# Tuning a nanobody against a tetratricopeptide repeat protein

The target is a tetratricopeptide repeat-containing protein from Alphaproteobacteria.

Target sequence: MRKAADILYLLSTYAIKGQFVEKALIYSQSGHHLFPQDTRLLETYVFSLLLNGNYEKAEEVLKSTDIRSQNLDFLRLRLSMILKKTTEEKTQLARMYLST

Starting nanobody, numbered sequentially along the chain: QVQLVESGGGLVQAGGSLRLSCAASGSIALIIEMGWYRQAPGKQRELVAAIDFLGEIDYADSVKGRFTLSRDNAKNTVYLQMNSLKPEDTAVYYCNVRSRGSYWGQGTQVTVSS

Co-folded model of the target and the binder:
Amino acid sequence: MRKAADILYLLSTYAIKGQFVEKALIYSQSGHHLFPQDTRLLETYVFSLLLNGNYEKAEEVLKSTDIRSQNLDFLRLRLSMILKKTTEEKTQLARMYLST
Amino acid sequence: QVQLVESGGGLVQAGGSLRLSCAASGSIALIIEMGWYRQAPGKQRELVAAIDFLGEIDYADSVKGRFTLSRDNAKNTVYLQMNSLKPEDTAVYYCNVRSRGSYWGQGTQVTVSS
């Protein structure tokens, strides 16, 4: 069980660093659903949601967890800044992560 | 769209210390990794220290124990504390931010004299 969580975490992290944003979401979402109390997998899941422009889902996930960490606090701050932007600005930010 | 403001370089004697600062601004949604690379004349640019989105830090072996990277997430700023400097640390130090692409600062000269 712990080995499976470690593997999904490594796959998620590798996918994020390689900017394979769809794979990052698949691995981290599966990791979080299989290991909902693993803070690392929650962090990578939220980060992957933001990379994919899934801001509403990221907000839902962050509101539904009791888990606290410095990384999650940073992600909450980044999400709140993103949600204050106009729809046009949000679309432009999402394009920066999906194009090139 | 991303601007990097580097500071803190200069001339120092061997055994001395310097602190580099790099602040990232502009159209930055998420930073995947941020840190410092250096390039000495006639050499390839090499990693010095970098911190990723999870807060994990990777140091070059040649600087481990002497250099400390830290980050202020609220300011998108990284600091490189360089202690016990050696002449071989002489190089142009470049701030790097990985986001959608790779963004580089203009570079700051660090010169360590004997």

All structures and binding effects here are computed predictions, not experimental measurements.

## CDR1, CDR3 and the target's C-terminal stretch

The first mutant, S27->T/R98->N, ranks about level with the starting design. In the binder's CDR1, S27 only grazes target M96, and threonine's extra methyl group packs against it. In CDR3, R98 hydrogen-bonds to the backbone of target K17, while the shorter asparagine finds no lasting partner. Gain and loss may cancel, or neither may matter much. The start remains the running best.

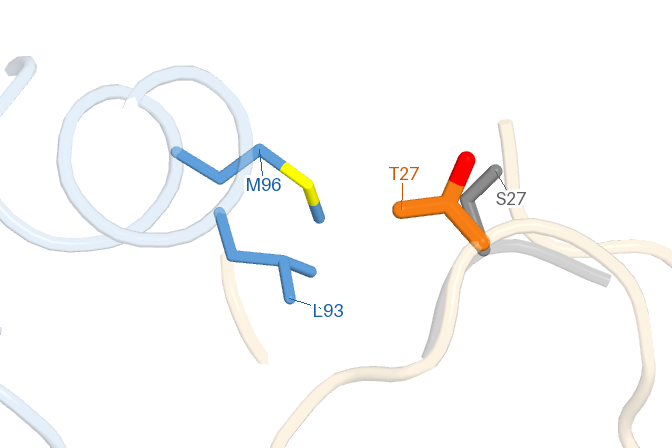
S27->T near target L93 and M96, with the old side chain in gray, the new one in orange and target residues in blue. Only one of the repeated predictions is pictured each time, with dashes for its possible hydrogen bonds; only those that persist from model to model count as bonds in the text.

A29->G/S99->N also leaves the ranking essentially unchanged. Binder A29 packs against target L93 and Y97 and makes a backbone hydrogen bond to R78, whereas glycine just brushes R78. Asparagine keeps binder S99's backbone bond to target Q19 but drops its bond to Y97. These losses seem to cost little, but with no gain the swaps are set aside.

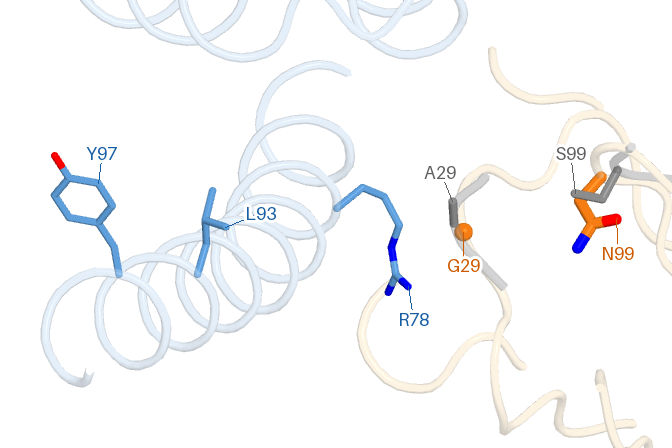
A29->G/S99->N with target R78, L93 and Y97.

With R100->L, the nanobody ranks far lower. Binder R100 lies against target M96 and Y97 and hydrogen-bonds to Q19 and to the target's R95, M96 and S99. The mutant has no reliable pose. Leucine offers hydrophobic bulk but no side-chain hydrogen bonds, so arginine's reach and polar tip probably help anchor CDR3.

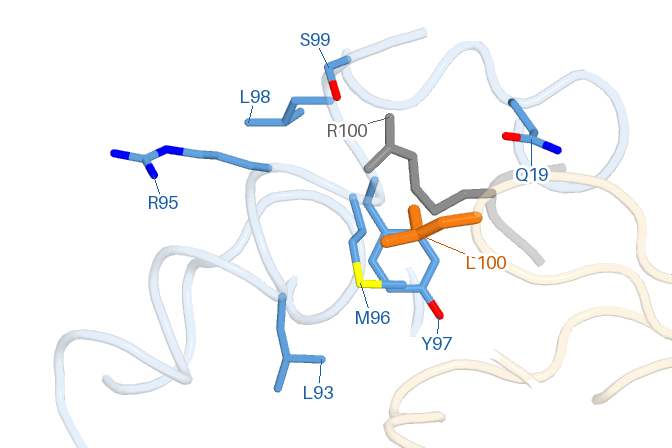
R100->L laid onto the earlier pose, with target Q19 and nearby residues including R95, M96, Y97 and S99.

## CDR2 and the far end of CDR3

D52->S/R98->N performs about as well in silico as the start. Both original side chains engage target K17, binder D52 through a salt bridge and R98 through its backbone. Neither replacement holds a contact, and the nanobody shifts, giving up some CDR1 contacts with target R78 and Y97. These links to K17 appear dispensable at this stage. The start stays in place.

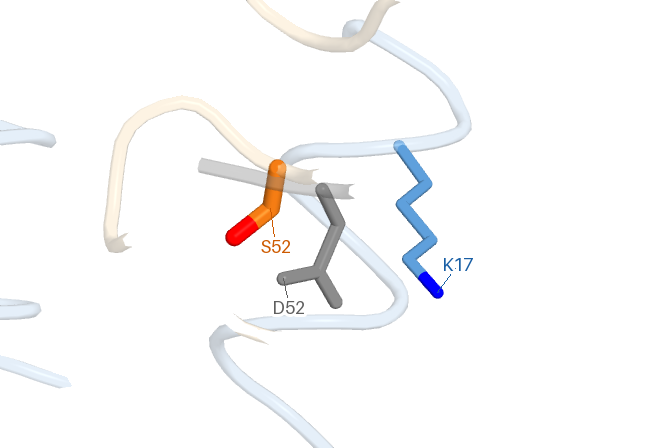
D52->S beside target K17.

G101->R/S102->D ranks higher and becomes the running best. Neither CDR3 position touches the target consistently before or after, and elsewhere binder A29 and L30 lose contacts with target Y97. The contacts do not explain the gain. An effect on the loop's shape is possible, but neither swap can be credited alone.

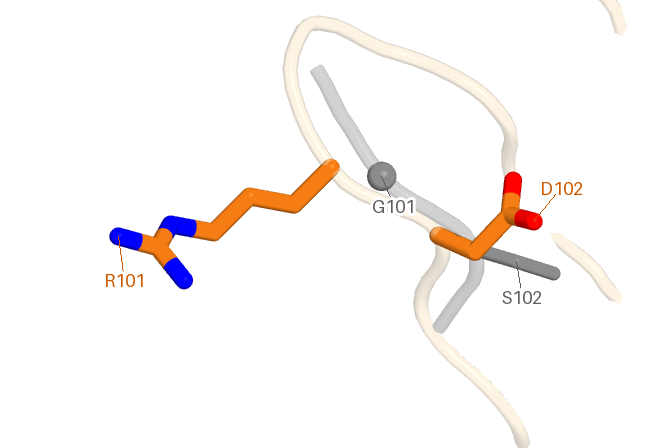
G101->R/S102->D, with no target residue close enough to be drawn.

For L54->N, the ranking holds roughly steady. Binder L54 rests on target Y9 and E43, with a backbone hydrogen bond to N71. Asparagine keeps the Y9 packing and the N71 bond, and its amide adds hydrogen bonds to Y9 and T13. This partly polar patch seems to accept either chemistry, and leucine is retained.

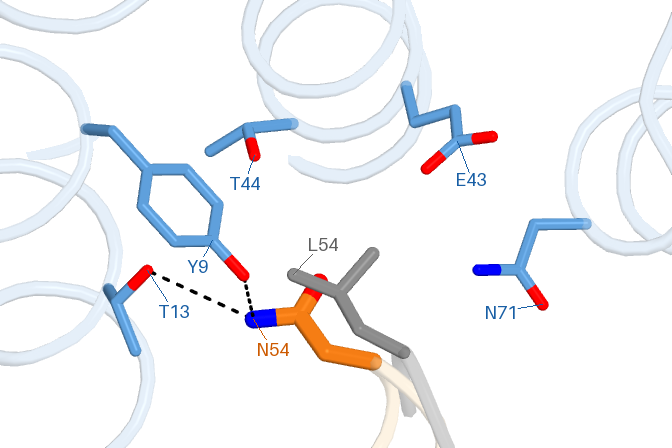
L54->N among target Y9, T13, E43, T44 and N71.

## CDR1 and the surface around target R78

A29->L/S99->A outperforms the running best in silico, and both swaps carry forward. Binder A29 by now hardly reaches target R78. Leucine restores the backbone hydrogen bond there and packs against R78, M81 and K85, while the binder's framework residue N73 gains a backbone bond to R78. Alanine at 99 keeps the backbone bond to target Q19. Leucine plausibly suits the methionine and the long hydrocarbon stems of arginine and lysine, though the gain belongs to the pair.

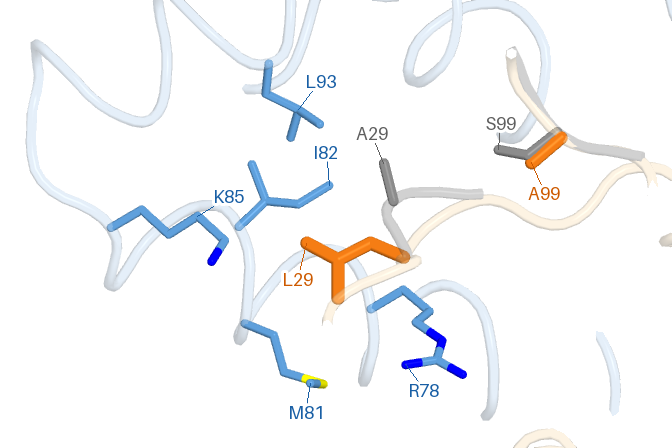
A29->L/S99->A with target R78, M81, I82, K85 and L93.

L29->M/A99->V ranks much lower. Methionine keeps the backbone bond to target R78 and spreads over M81, I82, K85 and L93. Valine packs on target Y97, but the backbone bond from binder position 99 to Q19 disappears, as does binder R98's bond to K17. A branched side chain may pull CDR3 away from those partners, although methionine could share the blame.

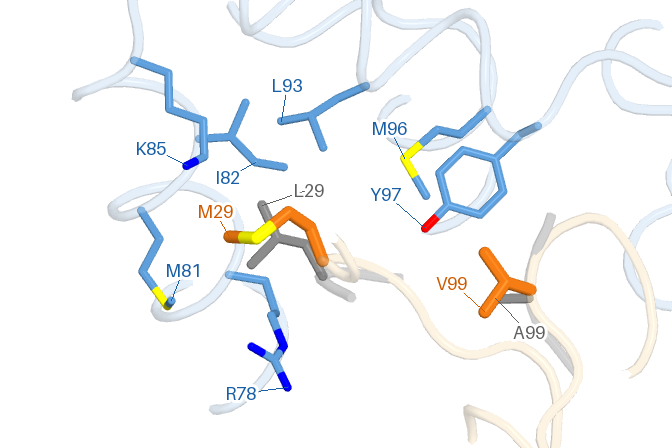
L29->M/A99->V with target residues including R78, M81, I82, K85, L93 and Y97.

L29->Y/F53->I underperforms badly in silico. In the running best, binder L29 sits against target R78, M81 and K85, and F53 in CDR2 lies on target I16 and F47. The mutant cannot be placed with confidence. Tyrosine may be too bulky for its site, isoleucine may be a poor substitute for a flat ring, or both.

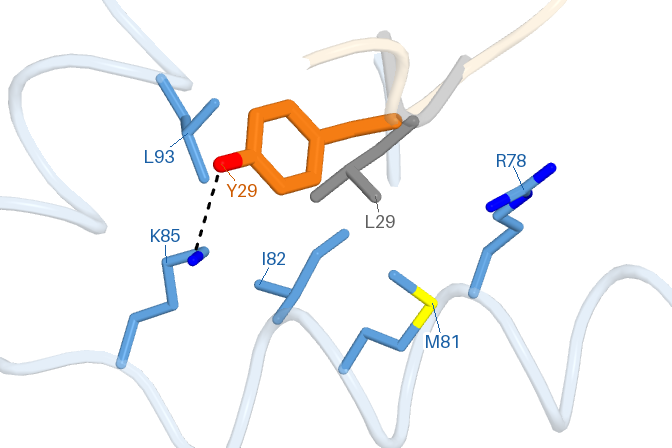
L29->Y with target R78, M81, I82, K85 and L93.

The single swap L30->V ranks higher and takes over as the running best. Binder L30 packs on target F47, L50, L51 and Y97, with a backbone bond to Y97. Valine stays on the hydrophobic patch of F47, L50 and L51 but lets go of Y97, and the pose shifts. Binder I32 now reaches target L51, F53 reaches T13, and R98 hydrogen-bonds to Q19, while L54 loses its packing on Y9 and E43. The shorter side chain probably lets the neighboring loops settle more favorably.

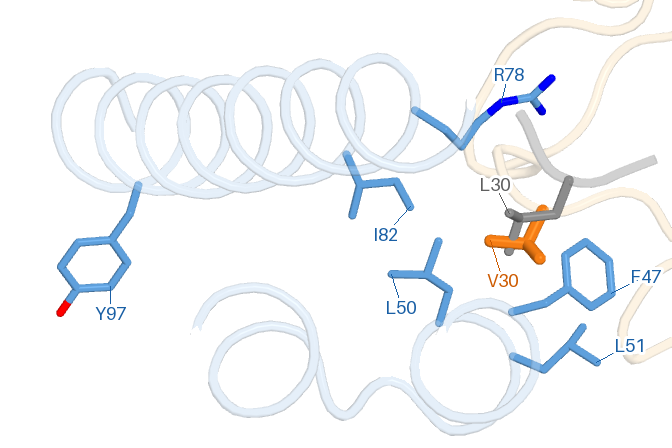
L30->V with target F47, L50, L51, R78, I82 and Y97.

S27->D drops the design far down the ranking. Binder S27 has no persistent contact, and aspartate forms a salt bridge with target K85. Elsewhere, binder L54 returns to target Y9, F53 leaves T13, and R98 loses its hold on Q19. An exposed salt bridge is often worth little, and this one may draw the nanobody out of a better arrangement.

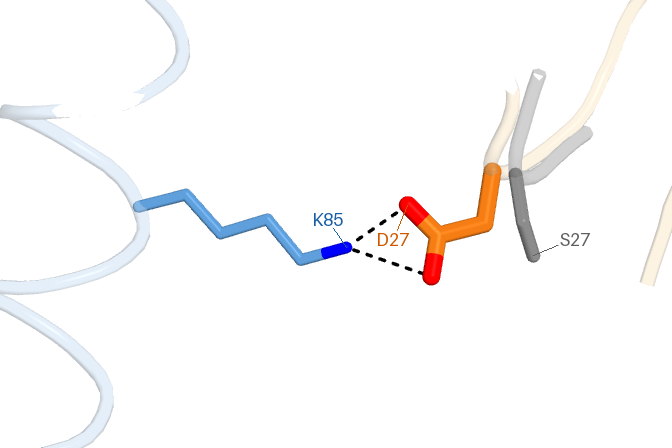
S27->D beside target K85, with the old binder laid onto the new pose.

## The loops around target K17 and Q19

D52->E/F53->R ranks far below the running best. Binder D52 forms the salt bridge to target K17, and F53 packs across T13, I16, K17 and F47. No dependable pose emerges for the mutant. Glutamate keeps the charge at a longer reach, while arginine puts a charge on a largely hydrophobic surface next to a lysine. Arginine looks the likelier problem, but the pair cannot show that.

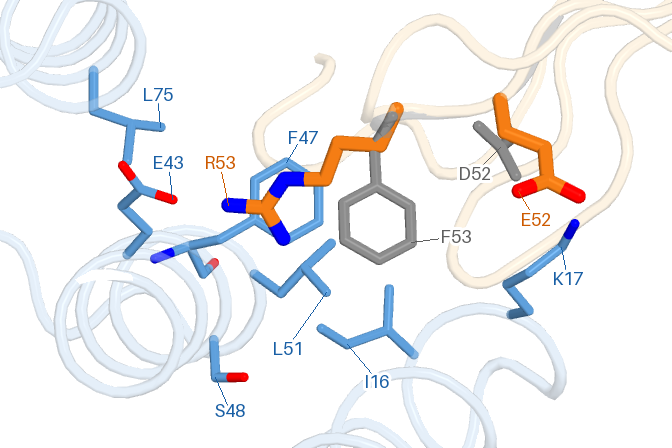
D52->E/F53->R laid onto the earlier pose, with target residues including I16, K17, E43, F47 and L51.

On its own, F53->M also underperforms by a wide margin in silico, and its placement on the target is uncertain. Methionine is hydrophobic and fairly large, so those properties alone seem insufficient. The surface formed by target T13, I16, K17 and F47 probably favors phenylalanine's rigid, flat ring, which would also fit the results with isoleucine and arginine.

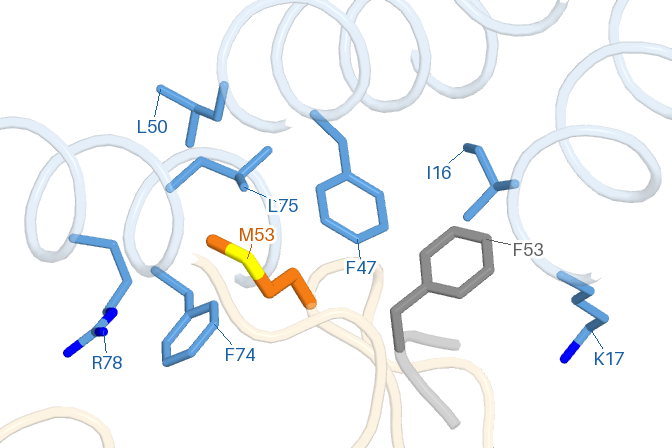
F53->M with target residues including I16, K17, F47 and L50.

R100->S/R101->A ranks much lower too. In the running best, binder R100 has different partners from those it began with: it packs on target V21, forms a salt bridge with E22 and hydrogen-bonds to the backbone of L51. Binder R101 only skims target Q19. The mutant has no trustworthy pose. Serine lacks the length and charge for R100's contacts, a likely cause given the earlier leucine result, though R101 may contribute.

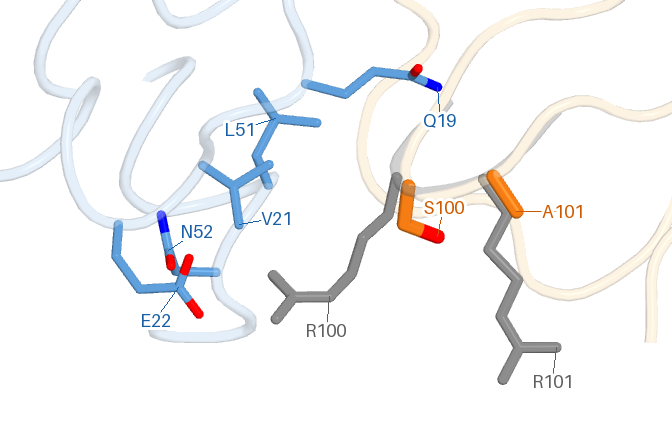
R100->S/R101->A laid onto the earlier pose, with target Q19, V21, E22, L51 and N52.

## The rim of the interface and the CDR1 patch

G26->Y/L54->I ranks lower than the running best. Binder G26 makes no regular contact, and tyrosine there packs on target L93 and M96. L54 lightly touches target Y9 and T13, and isoleucine only grazes Y9. The contacts offer no clear reason for the decline. Losing glycine's backbone freedom or adding a branch near the CDR2 backbone could outweigh the new packing.

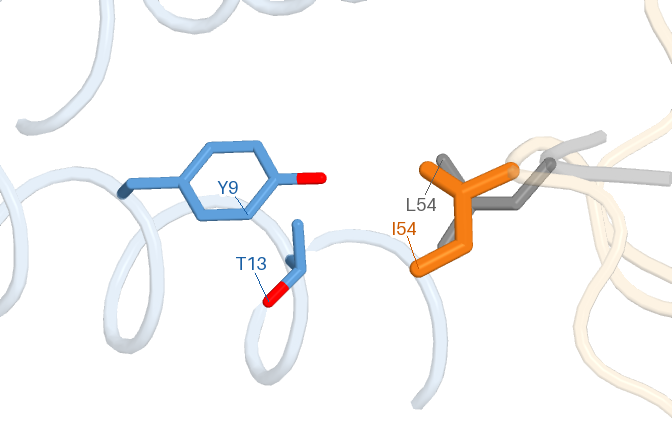
L54->I near target Y9 and T13.

D102->F underperforms sharply in silico. Binder D102, which had no partner when it was introduced, now hydrogen-bonds to target Q19. Phenylalanine cannot make that bond and finds nothing to replace it. The pose shifts, with CDR1 returning to target L93 and Y97, binder F53 leaving T13 and R98 leaving Q19. Aspartate seems to help organize the polar contacts around Q19.

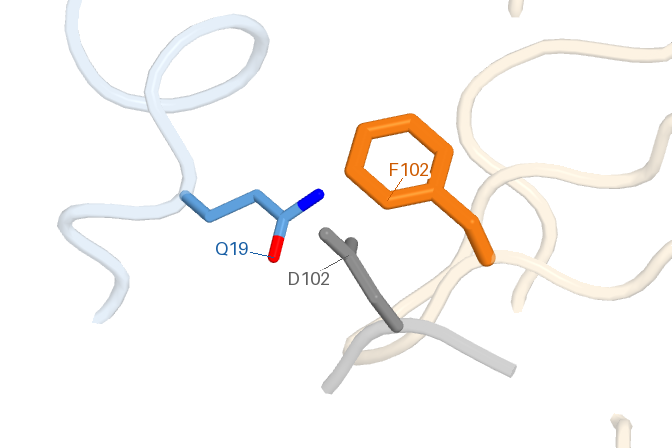
D102->F beside target Q19.

With S27->T/V30->L, the design ranks lower. Threonine just brushes target M96, where serine had no stable contact. Leucine at binder position 30 regains target Y97 but loses F47. As the pose shifts, the gains that came with valine vanish: binder I32 on target L51, F53 on T13, and R98's bond to Q19. This reversal points to leucine, although threonine is not tested alone.

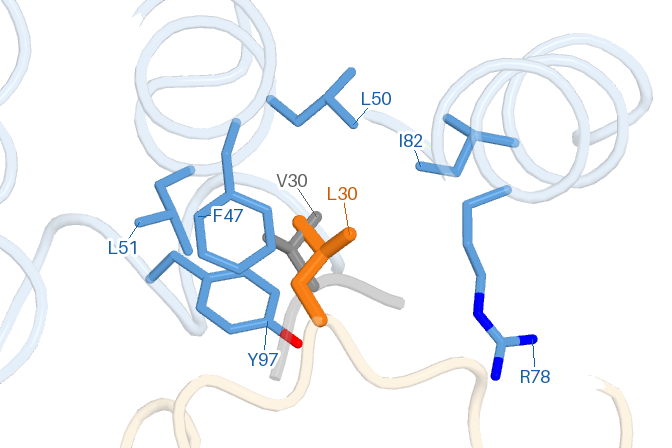
V30->L with target F47, L50, L51, R78, I82 and Y97.

L29->A/R100->S falls far lower in the ranking. Binder L29 packs on target I82 in the running best, and R100 engages V21, E22 and L51. Both swaps shorten a contacting side chain, and the mutant has no convincing pose. Losing R100 may be enough to explain this, so the cost of alanine remains unclear.

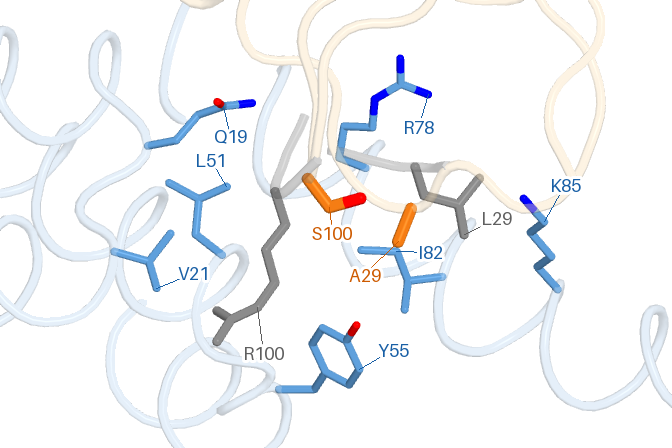
L29->A/R100->S with target residues including Q19, V21, L51, R78 and I82.

## What this target wants from a binder

The best design overall carries A29->L/L30->V/S99->A/G101->R/S102->D. It ranks far higher than the start, and its predicted interface is moderately confident.

Final sequence: QVQLVESGGGLVQAGGSLRLSCAASGSILVIIEMGWYRQAPGKQRELVAAIDFLGEIDYADSVKGRFTLSRDNAKNTVYLQMNSLKPEDTAVYYCNVRARRDYWGQGTQVTVSS

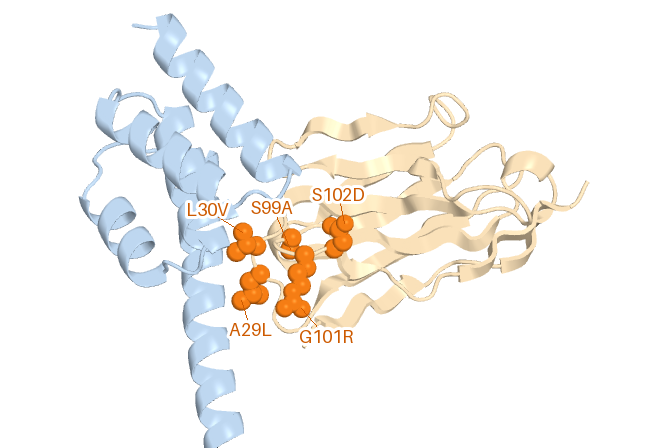
The whole final complex, with the target in pale blue, the binder in pale orange and the side chains that differ from the start as orange spheres.

The predictions favor close hydrophobic packing on target I16, F47, L50 and L51. On the binder, that means phenylalanine at 53 and a compact valine at 30, with the untested I32 alongside. Leucine at 29 rests on target I82, though it is only ever changed together with another residue. Framework residues N73 and N76 add hydrogen bonds to target R78.

Beside that patch, the predictions favor polar partners from CDR3: arginine at 100 for target E22 and the L51 backbone, and aspartate at 102 with R98 around target Q19. Alanine at 99 preserves a backbone bond to Q19. Binder D52 pairs with target K17, although D52 and R98 could be replaced together early on, and position 54 tolerated asparagine.

The modelled results argue against replacing binder F53 or R100, returning to leucine at 30, or placing aspartate at 27 or phenylalanine at 102. New contacts toward target K85, L93, M96 or Y97 are no assurance of stronger predicted binding, especially when they come at the cost of the contacts with T13 and Q19.